The surface covered by this 85-residue minibinder was a mixed one: a helical stretch bearing tyrosines and a valine, bordered by loops that offered both nonpolar side chains and exposed backbone. It belonged to a DUF1540 domain-containing protein from Eubacteriales.

Target sequence: MSNVMCGATNCSYNQGHVCCANTIKVGGKAATSEESTCCASFLNRAVYSNLAEYTSMRGTSKEILCNVATCNYNSADHCSLDEIEVGGSSQTSFYTETDCLSFDKLS

Starting binder: DTYRIPHRITINRETMKITDVEFLEEPEVPINDEDVYEVHKQLLAAIGDRDSAEVTVIRNGFRYVATATRISDDTFNVLIIMRPN

The predicted pose of the binder on its target:
Amino acid sequence: MSNVMCGATNCSYNQGHVCCANTIKVGGKAATSEESTCCASFLNRAVYSNLAEYTSMRGTSKEILCNVATCNYNSADHCSLDEIEVGGSSQTSFYTETDCLSFDKLS
Amino acid sequence: DTYRIPHRITINRETMKITDVEFLEEPEVPINDEDVYEVHKQLLAAIGDRDSAEVTVIRNGFRYVATATRISDDTFNVLIIMRPN
């Protein structure tokens, strides 16, 4: 089970700074820094309401899909880390305002 | 200039409220949540108890042509084709 901590507390899947989505997609395929990455699974809670309640009750393990080929932890379009952190705030309006804080550029 | 947004939505059958949205691919362009939510509302209204429906929604300079296909009582595969209007 992967653990995703997230600062975007206005995301529909955020519950207490934890992401409760069943599948999380990290984007930014050619990113050279964390600021160029994002969480493509972000949905604004003001629009879609609280979805974390429904997904967390299913008890499924999180899958972290990642297309960021420049990241050291990317393995076959999945994140190899057991825990990642996603940046954002209670004022995040679009998924492009999030980023993967666990990004580590592959040399 | 046509973008595909394949995803799956799950609803509560009694309330028709969306309870999950699972994107099957990373969107190639930024997605406006309010536009996509309007697409979802119109799709659910159009599909009723049928197995499929298609709607067209024009918002914020984009045309969204969306097709929903029921895969269970509460779950639908949705394809949004998005392009400049």

The binder met this surface with its second strand, its first helix and the loop between them. The strand lay against target Y13, L43, Y48 and Y54, the loop reached target G27, N67, Y95 and T96, and the helix covered target L43, N44, V47 and Y48.

Every structure and effect on binding here was computed, so each is a plausible estimate and none is a measurement. Each candidate carried three binder mutations and was compared with the baseline, the best design up to that point.

## Candidate 1

The first mutations were T19→I, D33→Y and Y37→M. On the binder's strand, T19 had rested against target Y54. On its helix, D33 had touched target L43, N44 and V47 and hydrogen bonded to the N44 backbone, while binder Y37 had lain against target V47 and Y48.

The candidate scored above the starting design and became the baseline. Binder I19 and M37 kept their predecessors' packing partners, although position 37 lost a backbone hydrogen bond to target Y48. The new Y33 hydrogen bonded to the backbones of target F42 and Y95 and packed against target F42, L43, N44, V47, Y48 and F94. The backbone of binder P27 also gained a bond to target Y95. A tyrosine can cover nonpolar surface while its hydroxyl reaches backbone groups, which may explain the gain, though no mutation was tested alone.

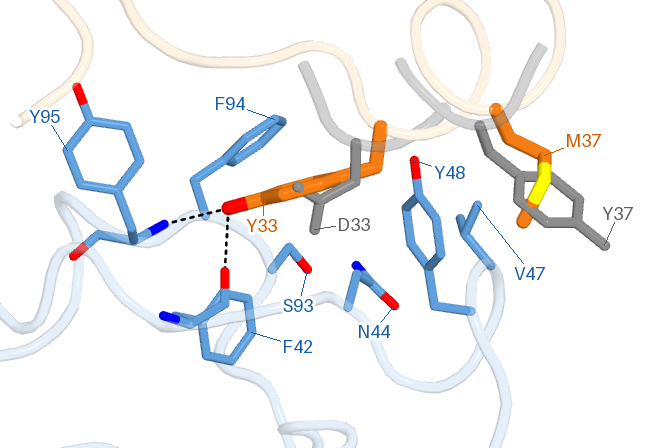
D33→Y and Y37→M near target F42, V47, Y48 and F94, with old side chains in gray, new ones in orange and target residues in blue. These views use one predicted model apiece and draw its polar contacts as dashes; the text goes by what most predictions agree on, which may be fewer bonds.

## Candidate 2

Next came F23→H, L24→E and M37→R. Binder F23 had leaned on target L43, L24 had grazed target K25, and M37 had covered target V47 and Y48.

Predicted binding was far worse, and the binder could not be placed reliably on the target. All three mutations made nonpolar positions more polar, and a charged arginine beside target V47 may have been especially costly.

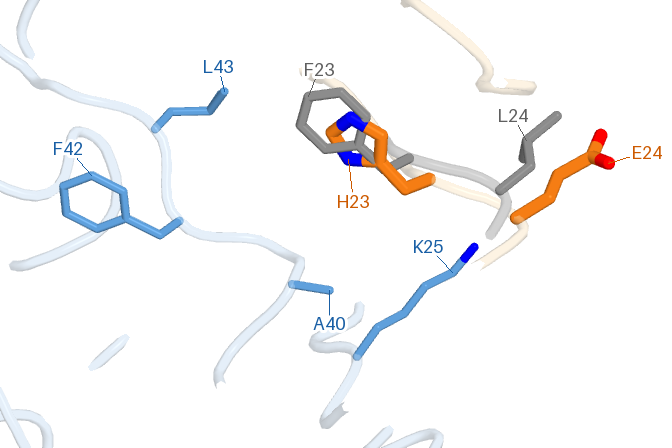
F23→H and L24→E beside target K25, A40, F42 and L43.

## Candidate 3

L24→Q and P30→G altered binder loop residues that had only brushed target K25 and Y95, respectively. Y33→V replaced the tyrosine spanning the target's F42 and Y95 loops.

This combination scored far below the baseline, with no dependable bound structure. Valine has neither tyrosine's reach nor its hydroxyl, and exchanging proline for glycine probably loosened the loop as well.

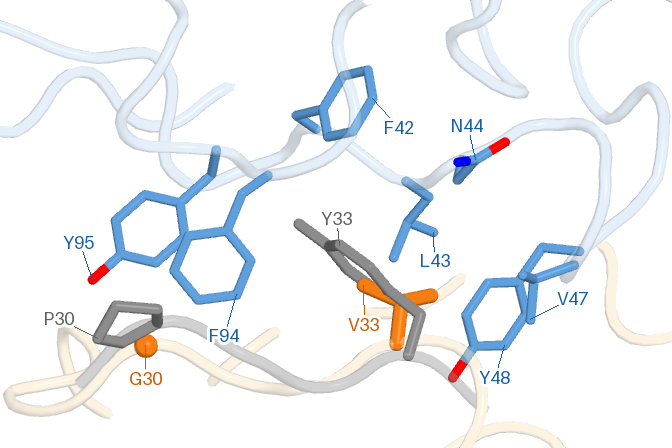
Y33→V and P30→G with target F42, L43, V47, F94 and Y95.

## Candidate 4

This candidate combined R13→P, F23→Q and Y33→D. Binder R13 had made no lasting target contact, F23 had touched target L43, and Y33 had bridged two target loops.

It was predicted to bind far worse, and its position on the target was uncertain. Returning to aspartate presumably gave up the ring's broad packing, although the proline could also have strained the binder's fold.

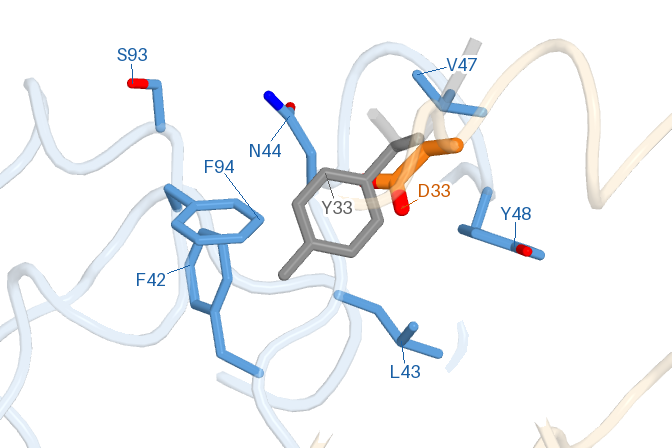
Y33→D among target F42, L43, N44, V47 and F94.

## Candidate 5

D20→V, V21→F and E34→V changed the binder's strand and helix. D20 had hydrogen bonded to target Y13, as had the backbone of V21, whose side chain sat against target L43 and Y48. Binder E34 had touched target V47.

The result fell far below the baseline, leaving no trustworthy contacts to inspect. Valine cannot replace aspartate's side-chain hydrogen bond, and phenylalanine may have been too large for position 21.

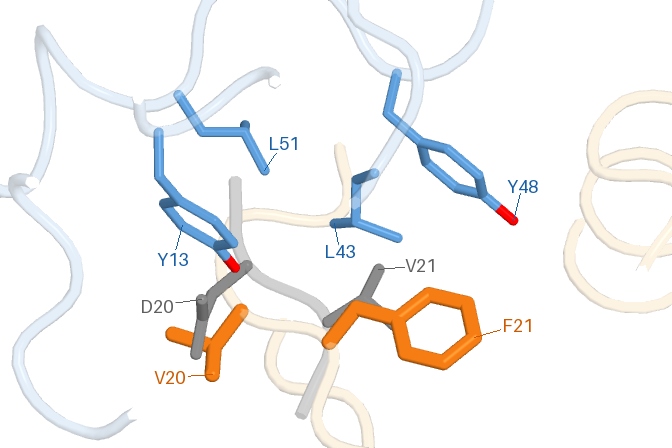
V21→F and D20→V near target Y13, L43, Y48 and L51.

## Candidate 6

Here the mutations were I19→R, F23→N and Y33→E. Binder I19 had packed against target Y54, F23 against target L43, and Y33 against the patch around target F42, V47 and F94.

The candidate scored far below the baseline and had no well-defined binding mode. Putting charged or polar groups at three packing sites likely made the surface harder to bury, since such groups must shed water on binding.

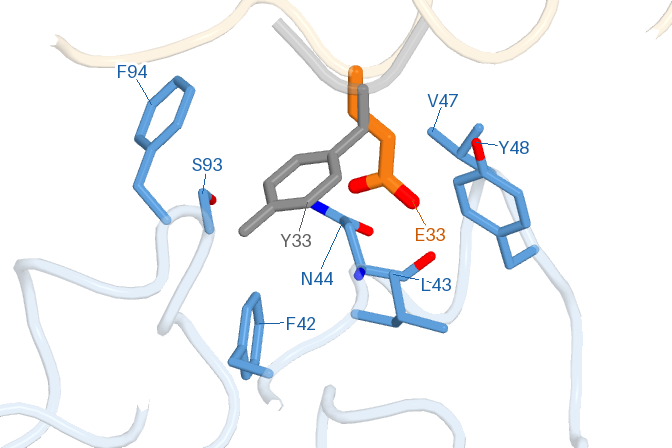
Y33→E, overlaid on the baseline's pose, with target F42, L43, V47 and F94.

## Candidate 7

F23→Q, V29→A and V36→L spanned the binder's strand, loop and helix. F23 had rested on target L43, the backbone of V29 had bonded to target Y95, and V36 had scarcely reached target Y48.

Predicted binding was far better, and all three mutations entered the baseline. Binder L36 now packed against target Y48 and hydrogen bonded to it through the backbone. Q23 lay against target A40, while A29 kept only faint contact with target Y95. Elsewhere, binder P30 gained packing with target F94, whereas E26 lost its packing with target A40 and Y33 with target Y48.

Leucine's extra length plausibly closed a gap at the helix, though the credit cannot be divided. F23→Q had also appeared in candidate 4, a reminder that a low-scoring combination does not condemn each of its members.

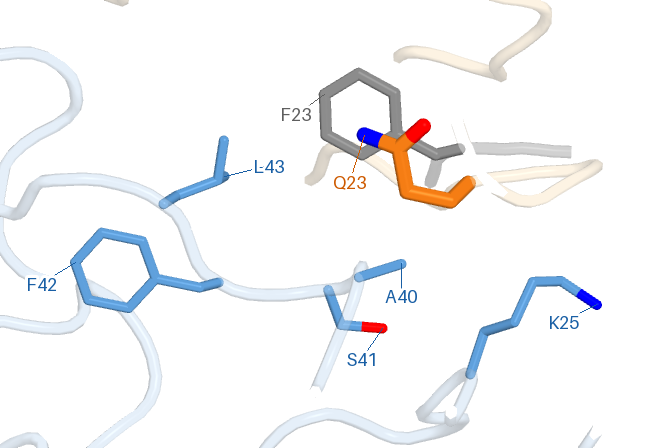
F23→Q beside target K25, A40, S41, F42 and L43.

## Candidate 8

The new baseline received V21→L, P27→W and M37→E. Binder V21 had sat against target L43 and Y48, P27 had packed and hydrogen bonded with target Y95, and M37 had covered target V47 and Y48.

This version scored far lower, and no reliable complex emerged. Like arginine earlier, glutamate at position 37 brought charge to a largely nonpolar patch, which may have hurt. Losing proline could also have changed the loop's shape.

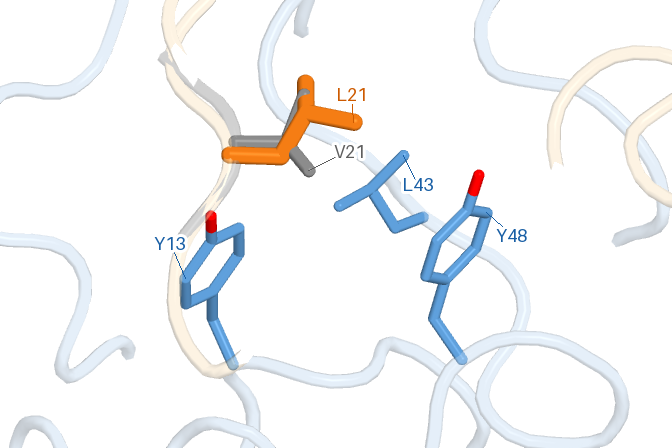
V21→L with target Y13, L43 and Y48.

## Candidate 9

I19→T and Q23→F restored two starting residues, alongside L36→R. Binder I19 had touched target Y54, Q23 target A40, and L36 target Y48.

The candidate was predicted to bind far worse, and its placement was unresolved. Because threonine and phenylalanine had both belonged to earlier interfaces, suspicion fell mainly on the arginine, although the reversions may have contributed.

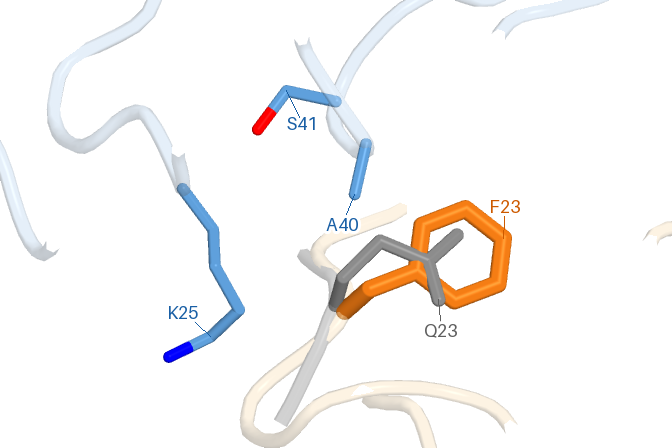
Q23→F, superimposed on the baseline's pose, near target K25, A40 and S41.

## Candidate 10

I18→V and L36→F changed two binder residues that had packed against target Y48. With them came Y33→N, at the residue bonded to the backbones of target F42 and Y95.

The design scored far below the baseline. V18 still touched target Y48, but N33 reached only target V47 and made neither hydrogen bond. Binder F36 lay against target L43 and V47 instead of Y48, and M37 lost the backbone bond to target Y48 that it made in the baseline. Thinner contact at position 33 and a disturbed fit along the helix were both likely causes.

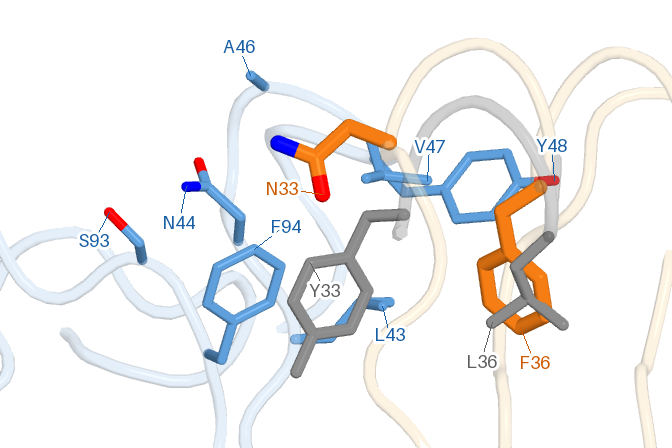
Y33→N and L36→F among target L43, N44, V47, Y48 and F94.

## Candidate 11

This set comprised Q23→Y, P27→V and M37→L. Binder Q23 had met target A40, P27 target Y95, and M37 target V47 and Y48.

Predicted binding became far worse, with no convincing arrangement of the two proteins. The cause remained unclear, but leucine branches where methionine is slender and flexible, so even that mild exchange could have altered the fit.

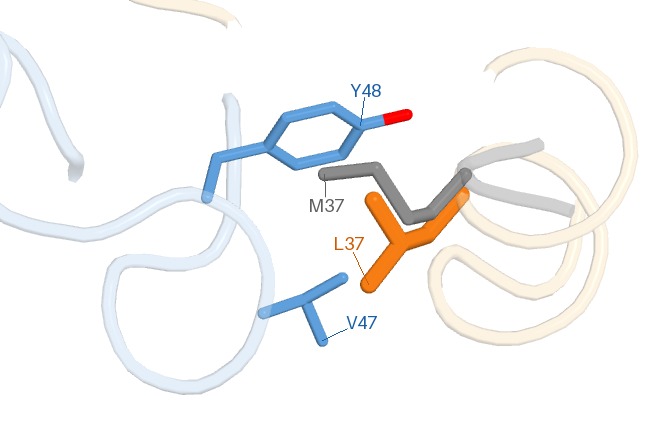
M37→L beside target V47 and Y48.

## Candidate 12

D20→G replaced the binder side chain bonded to target Y13. A29→F and E34→D changed binder residues in only light contact with target Y95 and V47, respectively.

Together they scored far below the baseline, and the new contacts could not be established. Glycine has no side chain to offer a hydrogen bond and tends to destabilize strands, either of which might have mattered.

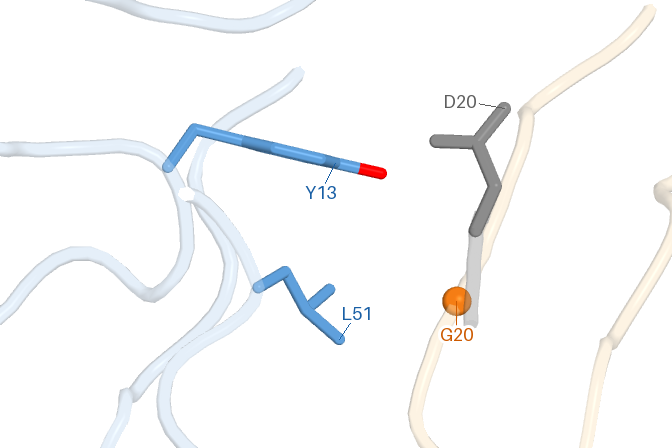
D20→G near target Y13 and L51.

## Candidate 13

The mutations were I19→F, V21→W and E34→L. Binder I19 had lain against target Y54, V21 against target L43 and Y48, and E34 at the edge of target V47.

The candidate was predicted to bind far worse and lacked a credible bound position. As with phenylalanine in candidate 5, a large ring at position 21 may have pushed the strand away from target Y13.

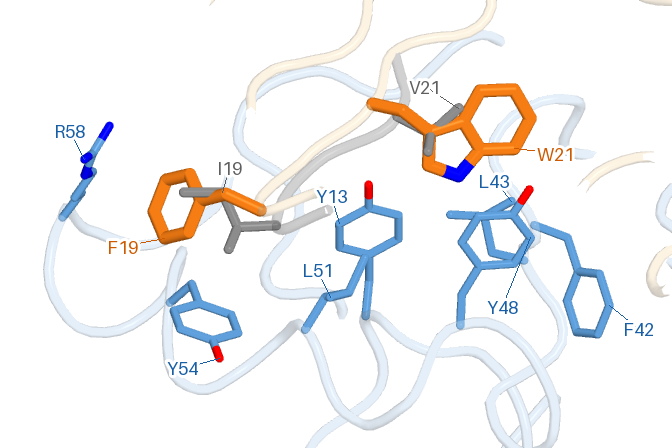
V21→W and I19→F, placed on the baseline's pose, with target Y13, L43, Y48 and Y54.

## Candidate 14

I19→M, Q23→R and P27→F changed the binder's partners for target Y54, A40 and Y95, respectively.

This trio scored far below the baseline, and the interface was too uncertain to read. Arginine might have been repelled by nearby target K25, and the loop may again have missed proline's rigidity.

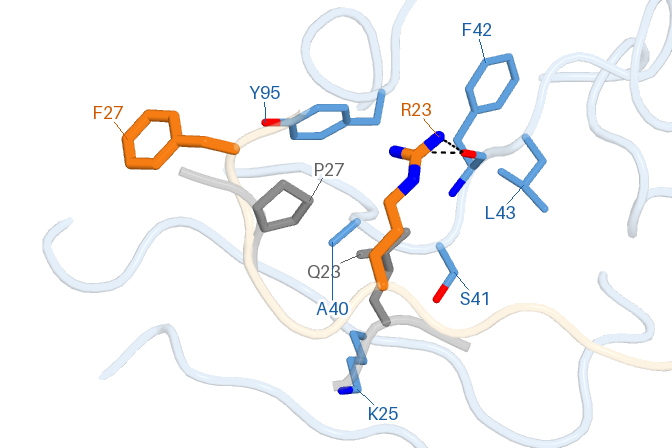
Q23→R and P27→F with target K25, A40, L43 and Y95.

## Candidate 15

Three aromatic residues arrived through D20→F, Q23→F and E25→W. Binder D20 had bonded to target Y13, Q23 had rested on target A40, and E25 had skimmed target K25.

Binding was predicted to be far worse, with no settled orientation on the target. Added nonpolar bulk helps only where it fits, and here it probably failed to repay the loss of aspartate's hydrogen bond.

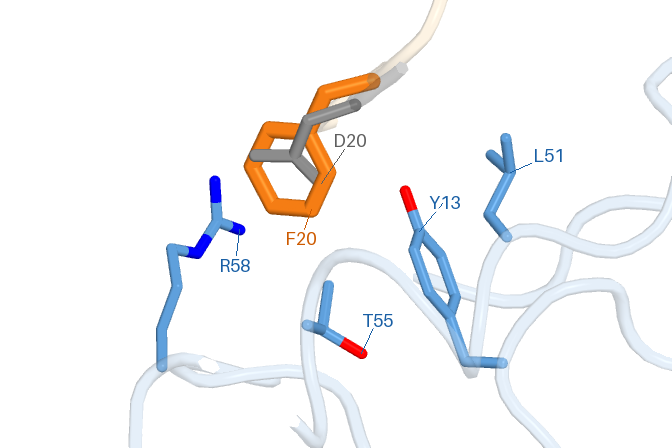
D20→F near target Y13, L51, T55 and R58.

## Candidate 16

V21→L and Y33→N returned, now with L24→W. Binder V21 had packed against target L43 and Y48, L24 had grazed target K25, and Y33 had linked the target's F42 and Y95 loops.

The candidate scored far below the baseline. L21 kept its backbone bond to target Y13 and its packing with target L43 but lost target Y48, while W24 hardly touched target K25. N33 bonded to the backbone of target N44 and contacted target N44, V47 and Y48, and binder L36 lost its bond to target Y48. As in candidate 10, asparagine seemed too short to bridge the two loops.

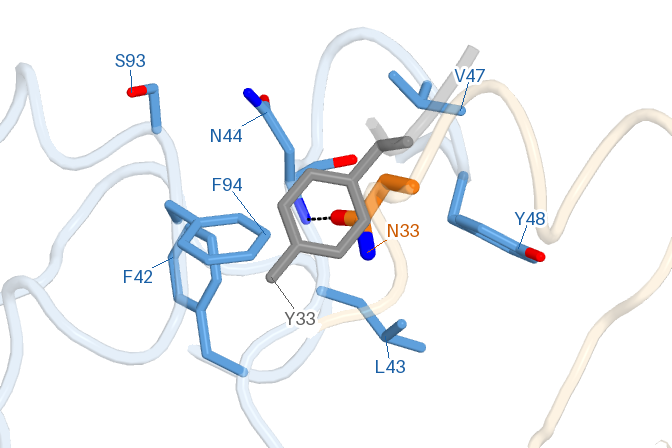
Y33→N among target F42, N44, V47, Y48 and F94.

## Candidate 17

I18→V and I19→V each trimmed one carbon from binder residues that had touched target Y48 and Y54, respectively. V57→L added one in the binder's third strand, at a site without steady target contact.

Predicted binding was far worse, and the complex could not be modelled with confidence. No contacts explained so large a drop, though subtle changes in the binder's own packing were possible.

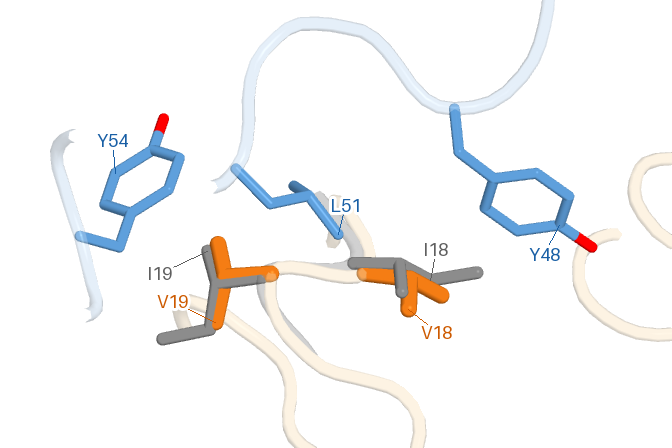
I18→V and I19→V, overlaid on the baseline's pose, beside target Y48, L51 and Y54.

## The resulting design

Candidate 7 was the best overall and was predicted to bind far better than the start, with a confidently modelled interface. It carried T19→I, D33→Y and Y37→M from candidate 1, plus F23→Q, V29→A and V36→L.

Final binder: DTYRIPHRITINRETMKIIDVEQLEEPEAPINYEDLMEVHKQLLAAIGDRDSAEVTVIRNGFRYVATATRISDDTFNVLIIMRPN

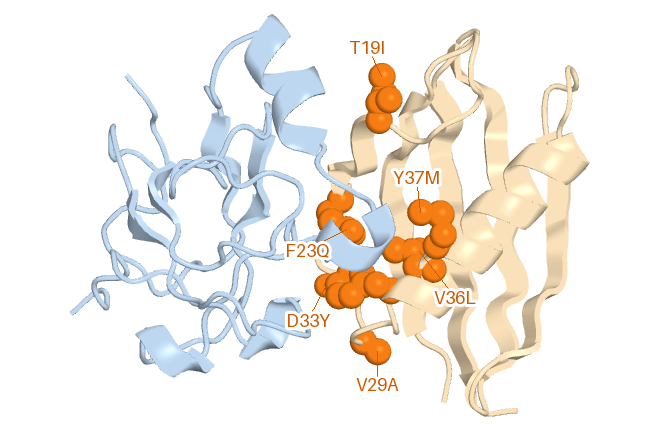
The whole final complex, with the target in pale blue, the binder in pale orange and side chains that differ from the start as orange spheres.

Because mutations always came in groups, preferences at single positions remain inferences. The predictions favored tyrosine at binder position 33, with its ring against target F42, L43, N44, V47 and F94 and its hydroxyl bridging two loops. Around target Y48 they favored nonpolar side chains of moderate size, namely binder I18, V21, L36 and M37, with H40 adding a hydrogen bond.

Along the binder's strand, the preferred set was isoleucine at 19 against target Y54, aspartate at 20 bonded to target Y13, and glutamine at 23 against target A40. In the loop, binder E26 bonded to target G28 and N67, while P27 and P30 met target Y95 and F94.

The predictions disfavored combinations that removed the binder's Y33, D20 or P27, enlarged its V21, or put charge at positions 36 or 37. Overall, they favored a binder that fits closely around the target's aromatic residues and preserves the hydrogen bonds beside them.